# Antibody contacts on a helical face of a putative Se/S carrier protein

The binder, an antibody Fv, covered two helical stretches and nearby loop residues of a putative Se/S carrier protein-like domain-containing protein from Syntrophomonadaceae. This surface mixed lysines and acidic side chains with small hydrophobic patches.

Target: MSNLIKAEKYALFTFNTTSHALKAEKVLKALGAEFLIVPTLREISSSCGLSVKLSWENIEKYYNDLLENKVPVEGVFRVEKEGKKNNITKIEMA

Starting design: VH: EVQLVQSGPEVKKPGASIKVSCRASGYTVTTSSITWVRQAPGQGLEWMGWINPRSGSTNSAQKFQGRVTMTTDTSTSTAYMEVRSLRSDDTAVYYCARSPRLKDPDDNKLYWGQGTLVTVSS VL: DIVMTQSPLSLPVTLGQPASISCRSSRGFDEDDGDTELNWFQQRPGQSPRRLIHNVSKRDSGVPDRFSGSGSRTDFTLKISRVEAEDVGVYYCMQEDILRATFGQGTKVEIK

Modelled complex:
Amino acid sequence: MSNLIKAEKYALFTFNTTSHALKAEKVLKALGAEFLIVPTLREISSSCGLSVKLSWENIEKYYNDLLENKVPVEGVFRVEKEGKKNNITKIEMA
Amino acid sequence: EVQLVQSGPEVKKPGASIKVSCRASGYTVTTSSITWVRQAPGQGLEWMGWINPRSGSTNSAQKFQGRVTMTTDTSTSTAYMEVRSLRSDDTAVYYCARSPRLKDPDDNKLYWGQGTLVTVSS
Amino acid sequence: DIVMTQSPLSLPVTLGQPASISCRSSRGFDEDDGDTELNWFQQRPGQSPRRLIHNVSKRDSGVPDRFSGSGSRTDFTLKISRVEAEDVGVYYCMQEDILRATFGQGTKVEIK
Repeated sequence: MSNLIKAEKYALFTFNTTSHALKAEKVLKALGAEFLIVPTLREISSSCGLSVKLSWENIEKYYNDLLENKVPVEGVFRVEKEGKKNNITKIEMA
Repeated sequence: EVQLVQSGPEVKKPGASIKVSCRASGYTVTTSSITWVRQAPGQGLEWMGWINPRSGSTNSAQKFQGRVTMTTDTSTSTAYMEVRSLRSDDTAVYYCARSPRLKDPDDNKLYWGQGTLVTVSS
Repeated sequence: DIVMTQSPLSLPVTLGQPASISCRSSRGFDEDDGDTELNWFQQRPGQSPRRLIHNVSKRDSGVPDRFSGSGSRTDFTLKISRVEAEDVGVYYCMQEDILRATFGQGTKVEIK
């Protein structure tokens, strides 16, 4: 497994539907991206319980690739673990 | 108006490489994907690959993987497609095309370059 | 990769009469959400290709309404309700599948 599993700083993409999340998985696999499908954090309000977890530096790259392949992303978040808590920042994508 | 202007025709020997350029104008090149298609003389259209100029991500048809490279230079609004190890059956007109812009729901038109004839002969 | 098979490969038509072109894919791609990425292109003699139809049945901007698309799963059809002289050319279907696409062999439409 990649170091992404144990990452304390990472990004999440959320989706409106499970179908969108599954399509995102297919697109990202085809691109050879490093990502994980994870349960959406409880601290995040989302329509779908599945999220894409990836590194911070890959946010803009893969967000735009998902859009170009007709996969709408509901929200983009940066997450940083500090002890037992998550510091979560919503990112507004242009 | 959106225009895609391609480099001029070229004659190459087998084993050489060719880099076809596709200069975009009338829009911001990073707002849309570029697709490459070729057509051998008297033959049908063949999809080659796709590039997202914003991310640099690409994908290509399996037959071209390993010998086709697609890139962009956003400072000159130009996309490039290179075919290495040319063979005579790579003789074709090569087209670039711009996909519709994602965030414009009224944009449902593909724009095509004029084509670049590449002739591969010994 | 998916194989797209068109029929007929050559289609002589009479001006003002309907024309119909078939396209069959080797694998269904309309299984989950109903958005099928099946496109139709026209290439007039000596010109770059032009997309006519996207997502099975949606006409691109500036395409006359005599062109229509239909179909699902593996079987798709392009129809021209009344053929005009400017409709001469080769017509291609194309399927888009995760980051890849495949054209059919083409159907040459000519006036007899």

All structures and effects on binding were computed, and none was measured. Numbering ran sequentially along each chain. Each step was compared with the parent, the best design up to that point.

## Heavy-chain contacts around target K61, D65 and E68

In step 1, the heavy-chain S57->D/K103->V change was predicted to hurt binding severely. Parent S57 hydrogen-bonded to target K61 and D65, and K103 to the backbone of target A94. The variant could not be placed reliably. Aspartate may have repelled D65, and valine had no side-chain donor, but the effects were not separable.

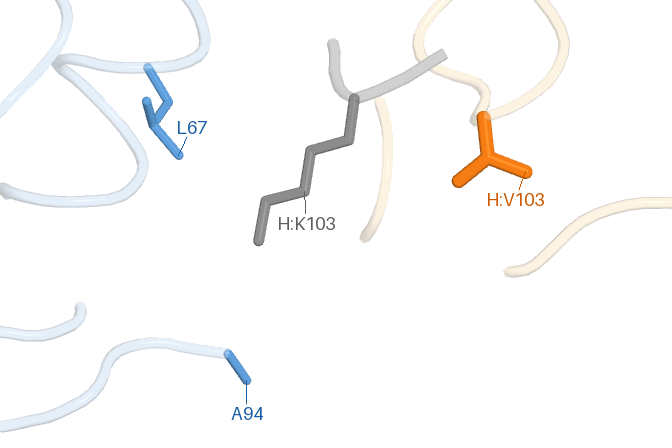
Heavy-chain K103->V overlaid on the parent's pose near target L67 and A94, with the old side chain gray, the new one orange and target residues blue. Only one of the repeated predictions is pictured each time, with dashes for its possible hydrogen bonds; the description keeps to bonds found in a majority of the models.

Once heavy-chain N52->D/light-chain I98->F was introduced in step 2, the modelled interaction weakened sharply. N52 had hydrogen-bonded to target D65, while I98 lay against target K23, K26 and V27. No dependable arrangement emerged. A second carboxylate beside D65 or an oversized ring could have been responsible.

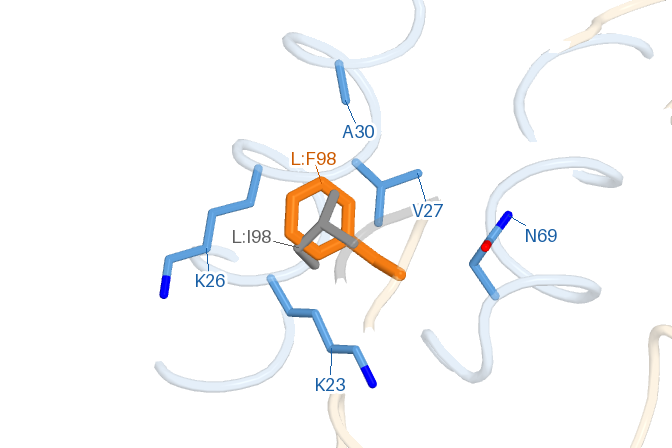
Light-chain I98->F overlaid on the parent's pose beside target K23, K26 and V27.

What heavy-chain S33->A/S57->T produced in step 3 was far weaker predicted binding. S33 had hydrogen-bonded to target E68 through backbone and side chain, and alanine lacked the hydroxyl. Threonine kept the hydroxyl at 57 but added bulk near target K61 and D65. The binding geometry was uncertain, and neither replacement could be singled out.

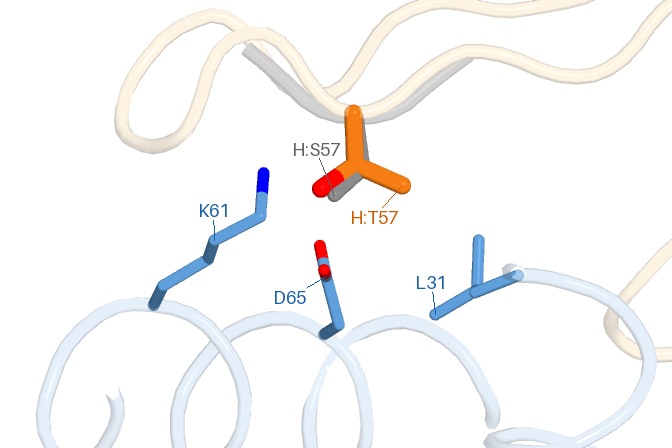
Heavy-chain S57->T overlaid on the parent's pose near target L31, K61 and D65.

The heavy-chain S55->I variant of step 4 was dropped, with much poorer computed binding. Serine had rested against target K61, made a backbone hydrogen bond with it and also bonded to target D65. Isoleucine gave no trustworthy complex, plausibly because a larger, nonpolar group could not satisfy that carboxylate.

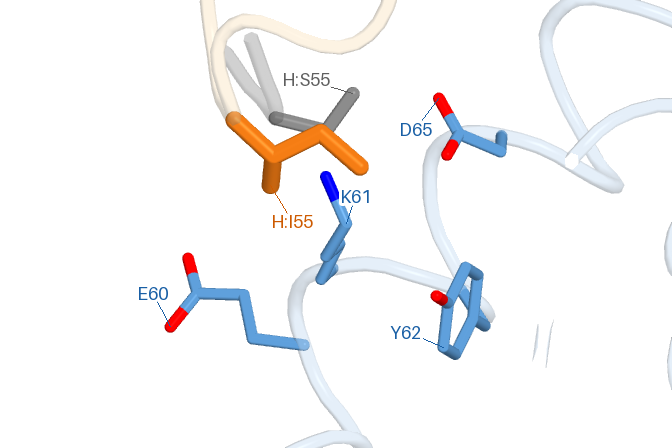
Heavy-chain S55->I overlaid on the parent's pose near target K61 and D65.

## CDR-H3 and the light-chain loops

For heavy-chain L102->P in step 5, the verdict was an improved predicted binder, which became the parent. Proline sat against target L67 and E68 as leucine had, and neighbouring heavy-chain K103 gained packing with target A94. The ring may have stiffened CDR-H3 in a suitable shape.

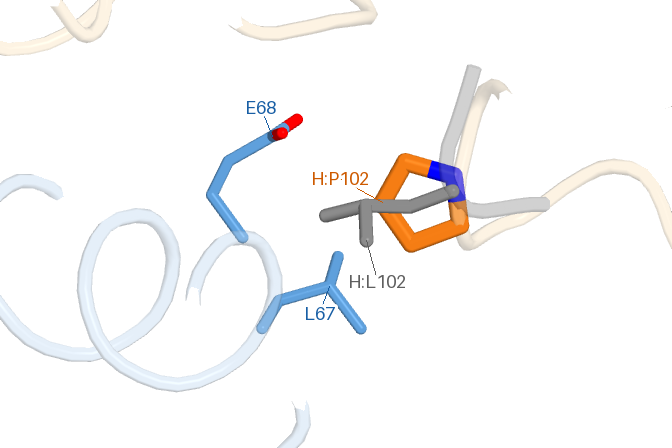
Heavy-chain L102->P beside target L67 and E68.

Step 6 tested light-chain D35->S/L99->A, which impaired modelled binding. Position 35 only grazed the target before and after. Leucine 99 had covered target A30 and L31, whereas alanine merely brushed L31 and N69. Lost hydrophobic contact was the likelier cause, though it was not isolated.

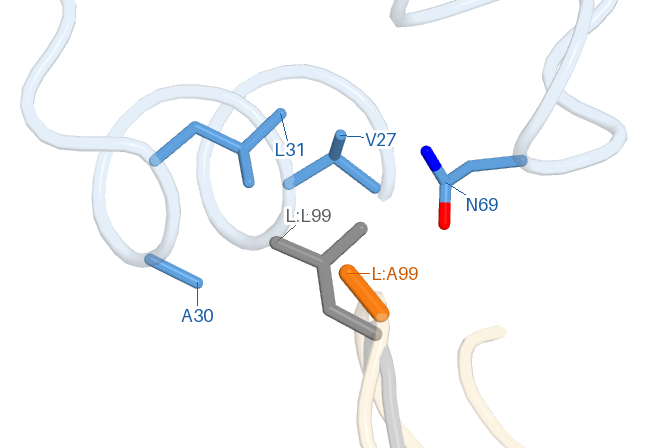
Light-chain L99->A near target A30, L31 and N69.

In step 7, the heavy-chain S32->K/P102->R change hurt predicted binding. Position 32 stayed marginal to target E68. Arginine gave up proline's contacts with target L67 and E68, met K70 and brought positive charge close to K23, while heavy-chain K103 lost target A94. New light-chain contacts, including a salt bridge from E31 to target K23, apparently did not compensate.

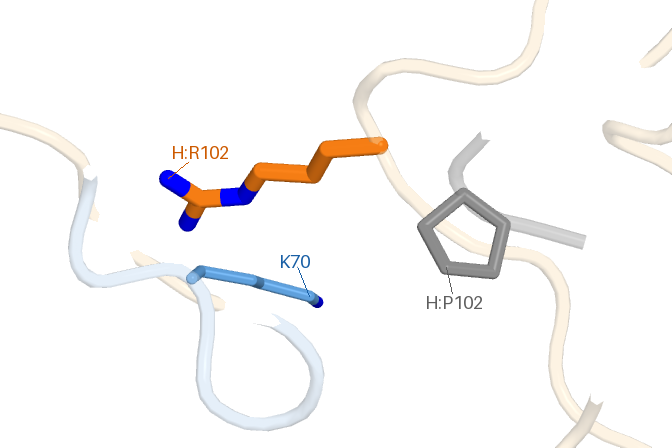
Heavy-chain P102->R near target K70, with the parent overlaid on the new pose.

Once light-chain E31->D/D33->L was introduced in step 8, the computed interaction strengthened, and both replacements were carried forward. E31 had made no lasting contact, but D31 formed a salt bridge with target K23, a role previously held by D33. Leucine 33 settled against target S19, H20 and K23, and light-chain D32 gained packing with S19, L22 and K23. The pair seemingly kept the charge pairing while covering more helix, outweighing lost contacts from light-chain E96 to target K70 and heavy-chain K103 to A94, although the latter's hydrogen bond survived.

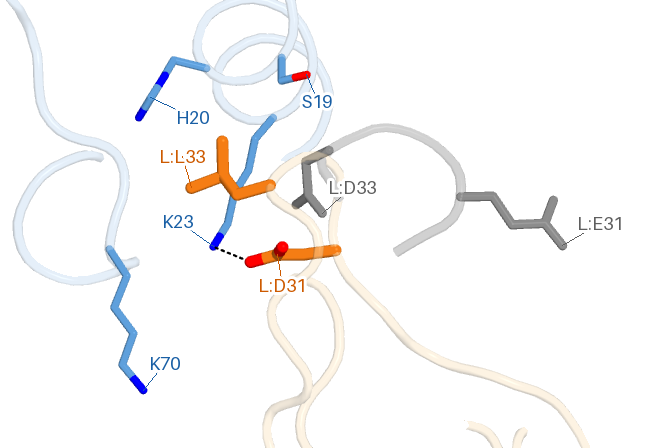
Light-chain E31->D/D33->L near target S19, H20 and K23.

## CDR-H1, CDR-H2 and the adjoining light-chain contacts

What heavy-chain S33->H produced in step 9 was much weaker modelled binding. Histidine kept the backbone hydrogen bond to target E68 but only leaned on that residue with its side chain. Heavy-chain W50 gained target L31, while light-chain I98 lost V27. The ring was apparently a poor substitute for the hydroxyl's bond.

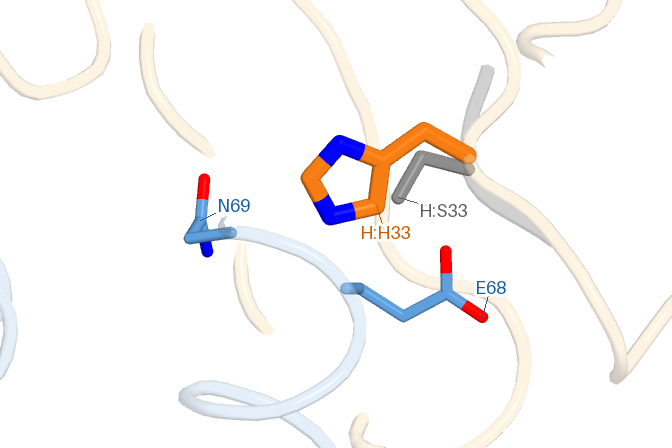
Heavy-chain S33->H beside target E68 and N69.

The heavy-chain W50->R/light-chain D32->E variant of step 10 was discarded, with far worse predicted binding. Tryptophan had lightly touched target L31, D65, E68 and N69; arginine hydrogen-bonded to N69. Glutamate preserved the salt bridge to target K26 but lost D32's packing and backbone hydrogen bond with S19. Light-chain L99 also left target L31 and N69. New hydrogen bonding, including from heavy-chain N52 to the target N64 backbone, did not appear to offset these losses.

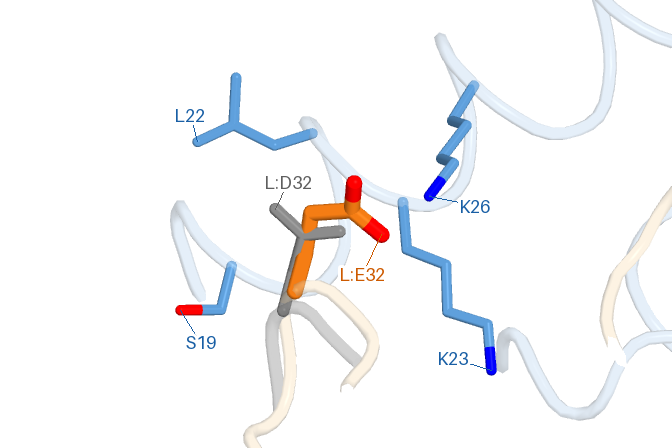
Light-chain D32->E beside target S19, L22, K23 and K26.

For heavy-chain S57->I in step 11, the computed verdict was a severely impaired binder. Isoleucine could not reproduce serine's hydrogen bonds to target K61 and D65, and no reliable complex was found. Made alone, this replacement suggested that the site needed a small polar residue.

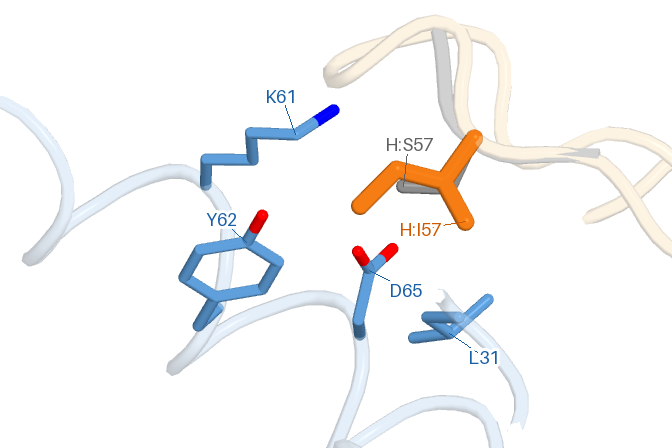
Heavy-chain S57->I overlaid on the parent's pose near target K61 and D65.

Step 12 tested heavy-chain W50->Y, which reduced predicted binding. Tyrosine still skimmed target L31 and N69 but no longer D65 or E68, and light-chain L99 lost N69. Despite its faint contacts, the larger tryptophan may have filled space and supported neighbouring loops.

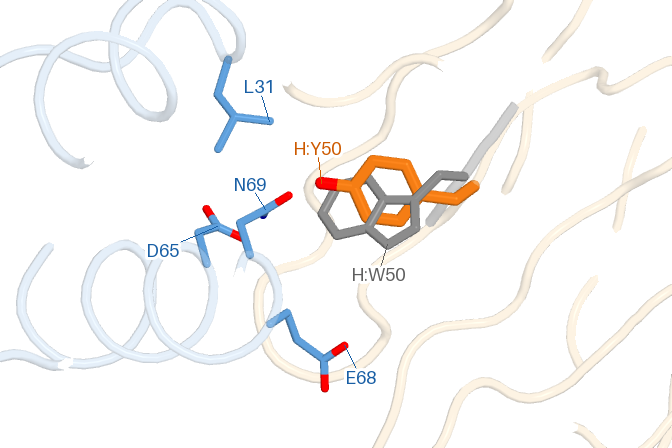
Heavy-chain W50->Y near target L31, D65, E68 and N69.

In step 13, the heavy-chain S57->Q/light-chain L99->V change greatly hurt modelled binding. The parent's serine bonded to target K61 and D65, and its leucine covered A30, L31 and N69; the variant's placement was unresolved. Glutamine may have been too long, valine too short, or both.

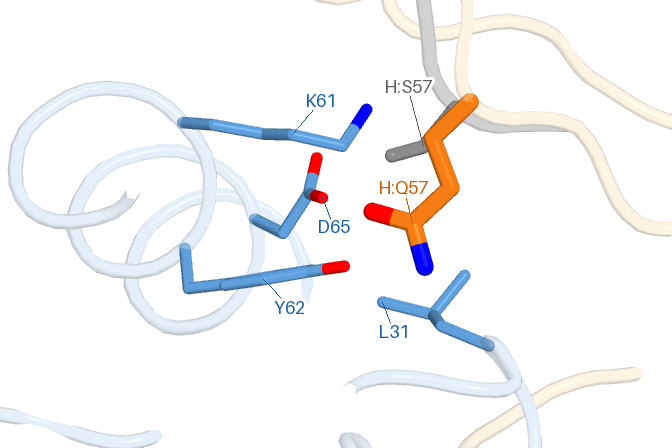
Heavy-chain S57->Q overlaid on the parent's pose near target K61 and D65.

Once heavy-chain S55->T/K103->R was introduced in step 14, the predicted interaction strengthened, and this variant became the parent. Threonine retained serine's contacts with target K61 and D65 and added packing against D65, keeping the hydroxyl that isoleucine had lacked. Arginine preserved lysine's contacts with target L67 and the A94 backbone, and its guanidinium also allowed hydrogen bonding to N64. Either or both could have supplied the gain.

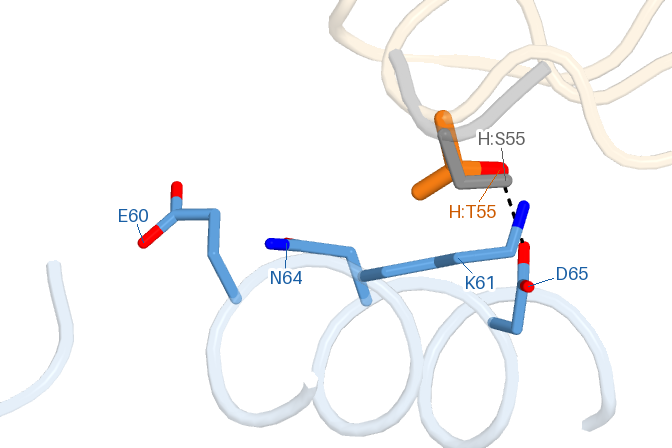
Heavy-chain S55->T beside target K61, N64 and D65.

What heavy-chain S33->H/light-chain I98->V produced in step 15 was weaker computed binding. Histidine touched target E68 without serine's hydrogen bonds. Valine only grazed target K26 and A30, where isoleucine had fitted against K26 and V27. Gains elsewhere, including a salt bridge from heavy-chain R103 to target E68, seemed insufficient.

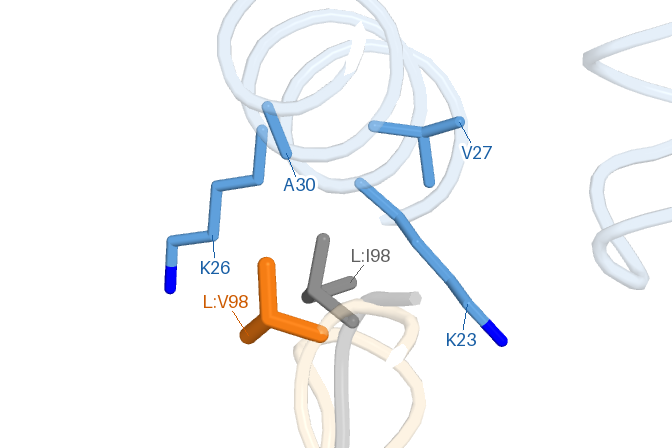
Light-chain I98->V near target K26, V27 and A30.

The heavy-chain S33->H variant of step 16, made on the newer parent, was dropped for worse predicted binding, though the decline was smaller than in step 9. Hydrogen bonding to target E68 again gave way to packing, and light-chain I98 lost V27, despite added contacts from heavy-chain W50 and T55. Histidine alone was thus unfavourable, leaving valine's share in step 15 unclear.

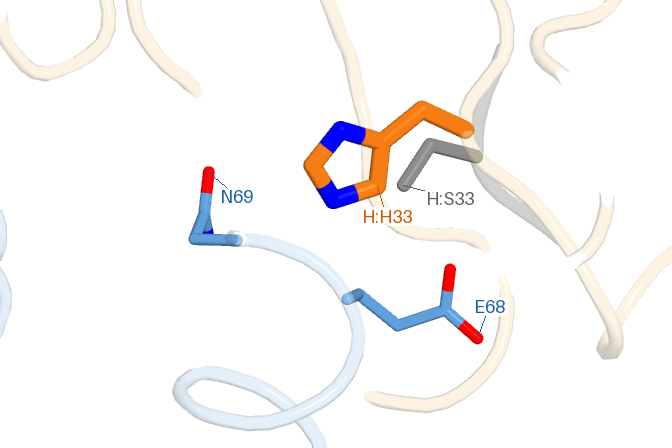
Heavy-chain S33->H in the newer parent, beside target E68 and N69.

## The assembled interface

The best design came from step 14 and carried heavy-chain S55->T/L102->P/K103->R and light-chain E31->D/D33->L. It was predicted to bind far better than the starting design, with a confidently modelled interface.

Final design: VH: EVQLVQSGPEVKKPGASIKVSCRASGYTVTTSSITWVRQAPGQGLEWMGWINPRTGSTNSAQKFQGRVTMTTDTSTSTAYMEVRSLRSDDTAVYYCARSPRPRDPDDNKLYWGQGTLVTVSS VL: DIVMTQSPLSLPVTLGQPASISCRSSRGFDDDLGDTELNWFQQRPGQSPRRLIHNVSKRDSGVPDRFSGSGSRTDFTLKISRVEAEDVGVYYCMQEDILRATFGQGTKVEIK

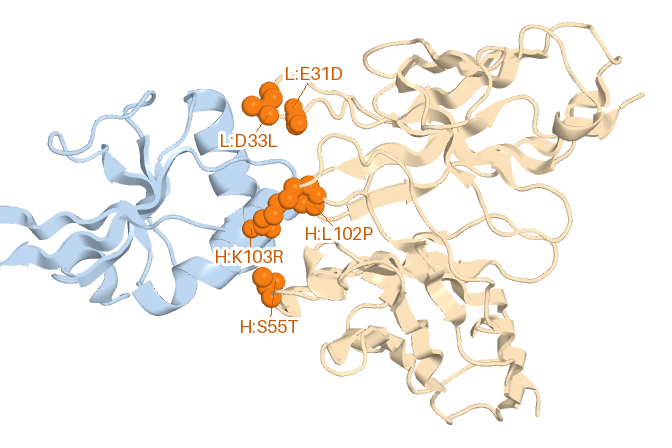
The final complex, with the target pale blue, the binder pale orange and side chains differing from the start as orange spheres.

The predictions favoured compact polar groups facing target K61, D65 and E68: heavy-chain serines at 33 and 57, asparagine at 52 and a hydroxyl, as in threonine, at 55. They also favoured heavy-chain tryptophan at 50, proline at 102 against target L67 and E68, and a long donor such as arginine at 103, reaching N64 and A94.

On the light chain, the preferred pattern, drawn from combined replacements, was aspartate at 31 and 32 for target K23 and K26, leucine at 33 near S19 and H20, and I98 and L99 over target V27, A30 and L31. The predictions argued against histidine at heavy-chain 33, isoleucine at 55 or 57 and tyrosine at 50. Less directly, they disfavoured acids beside target D65, added positive charge near K23 and resizing the light-chain hydrophobic side chains at 98 and 99.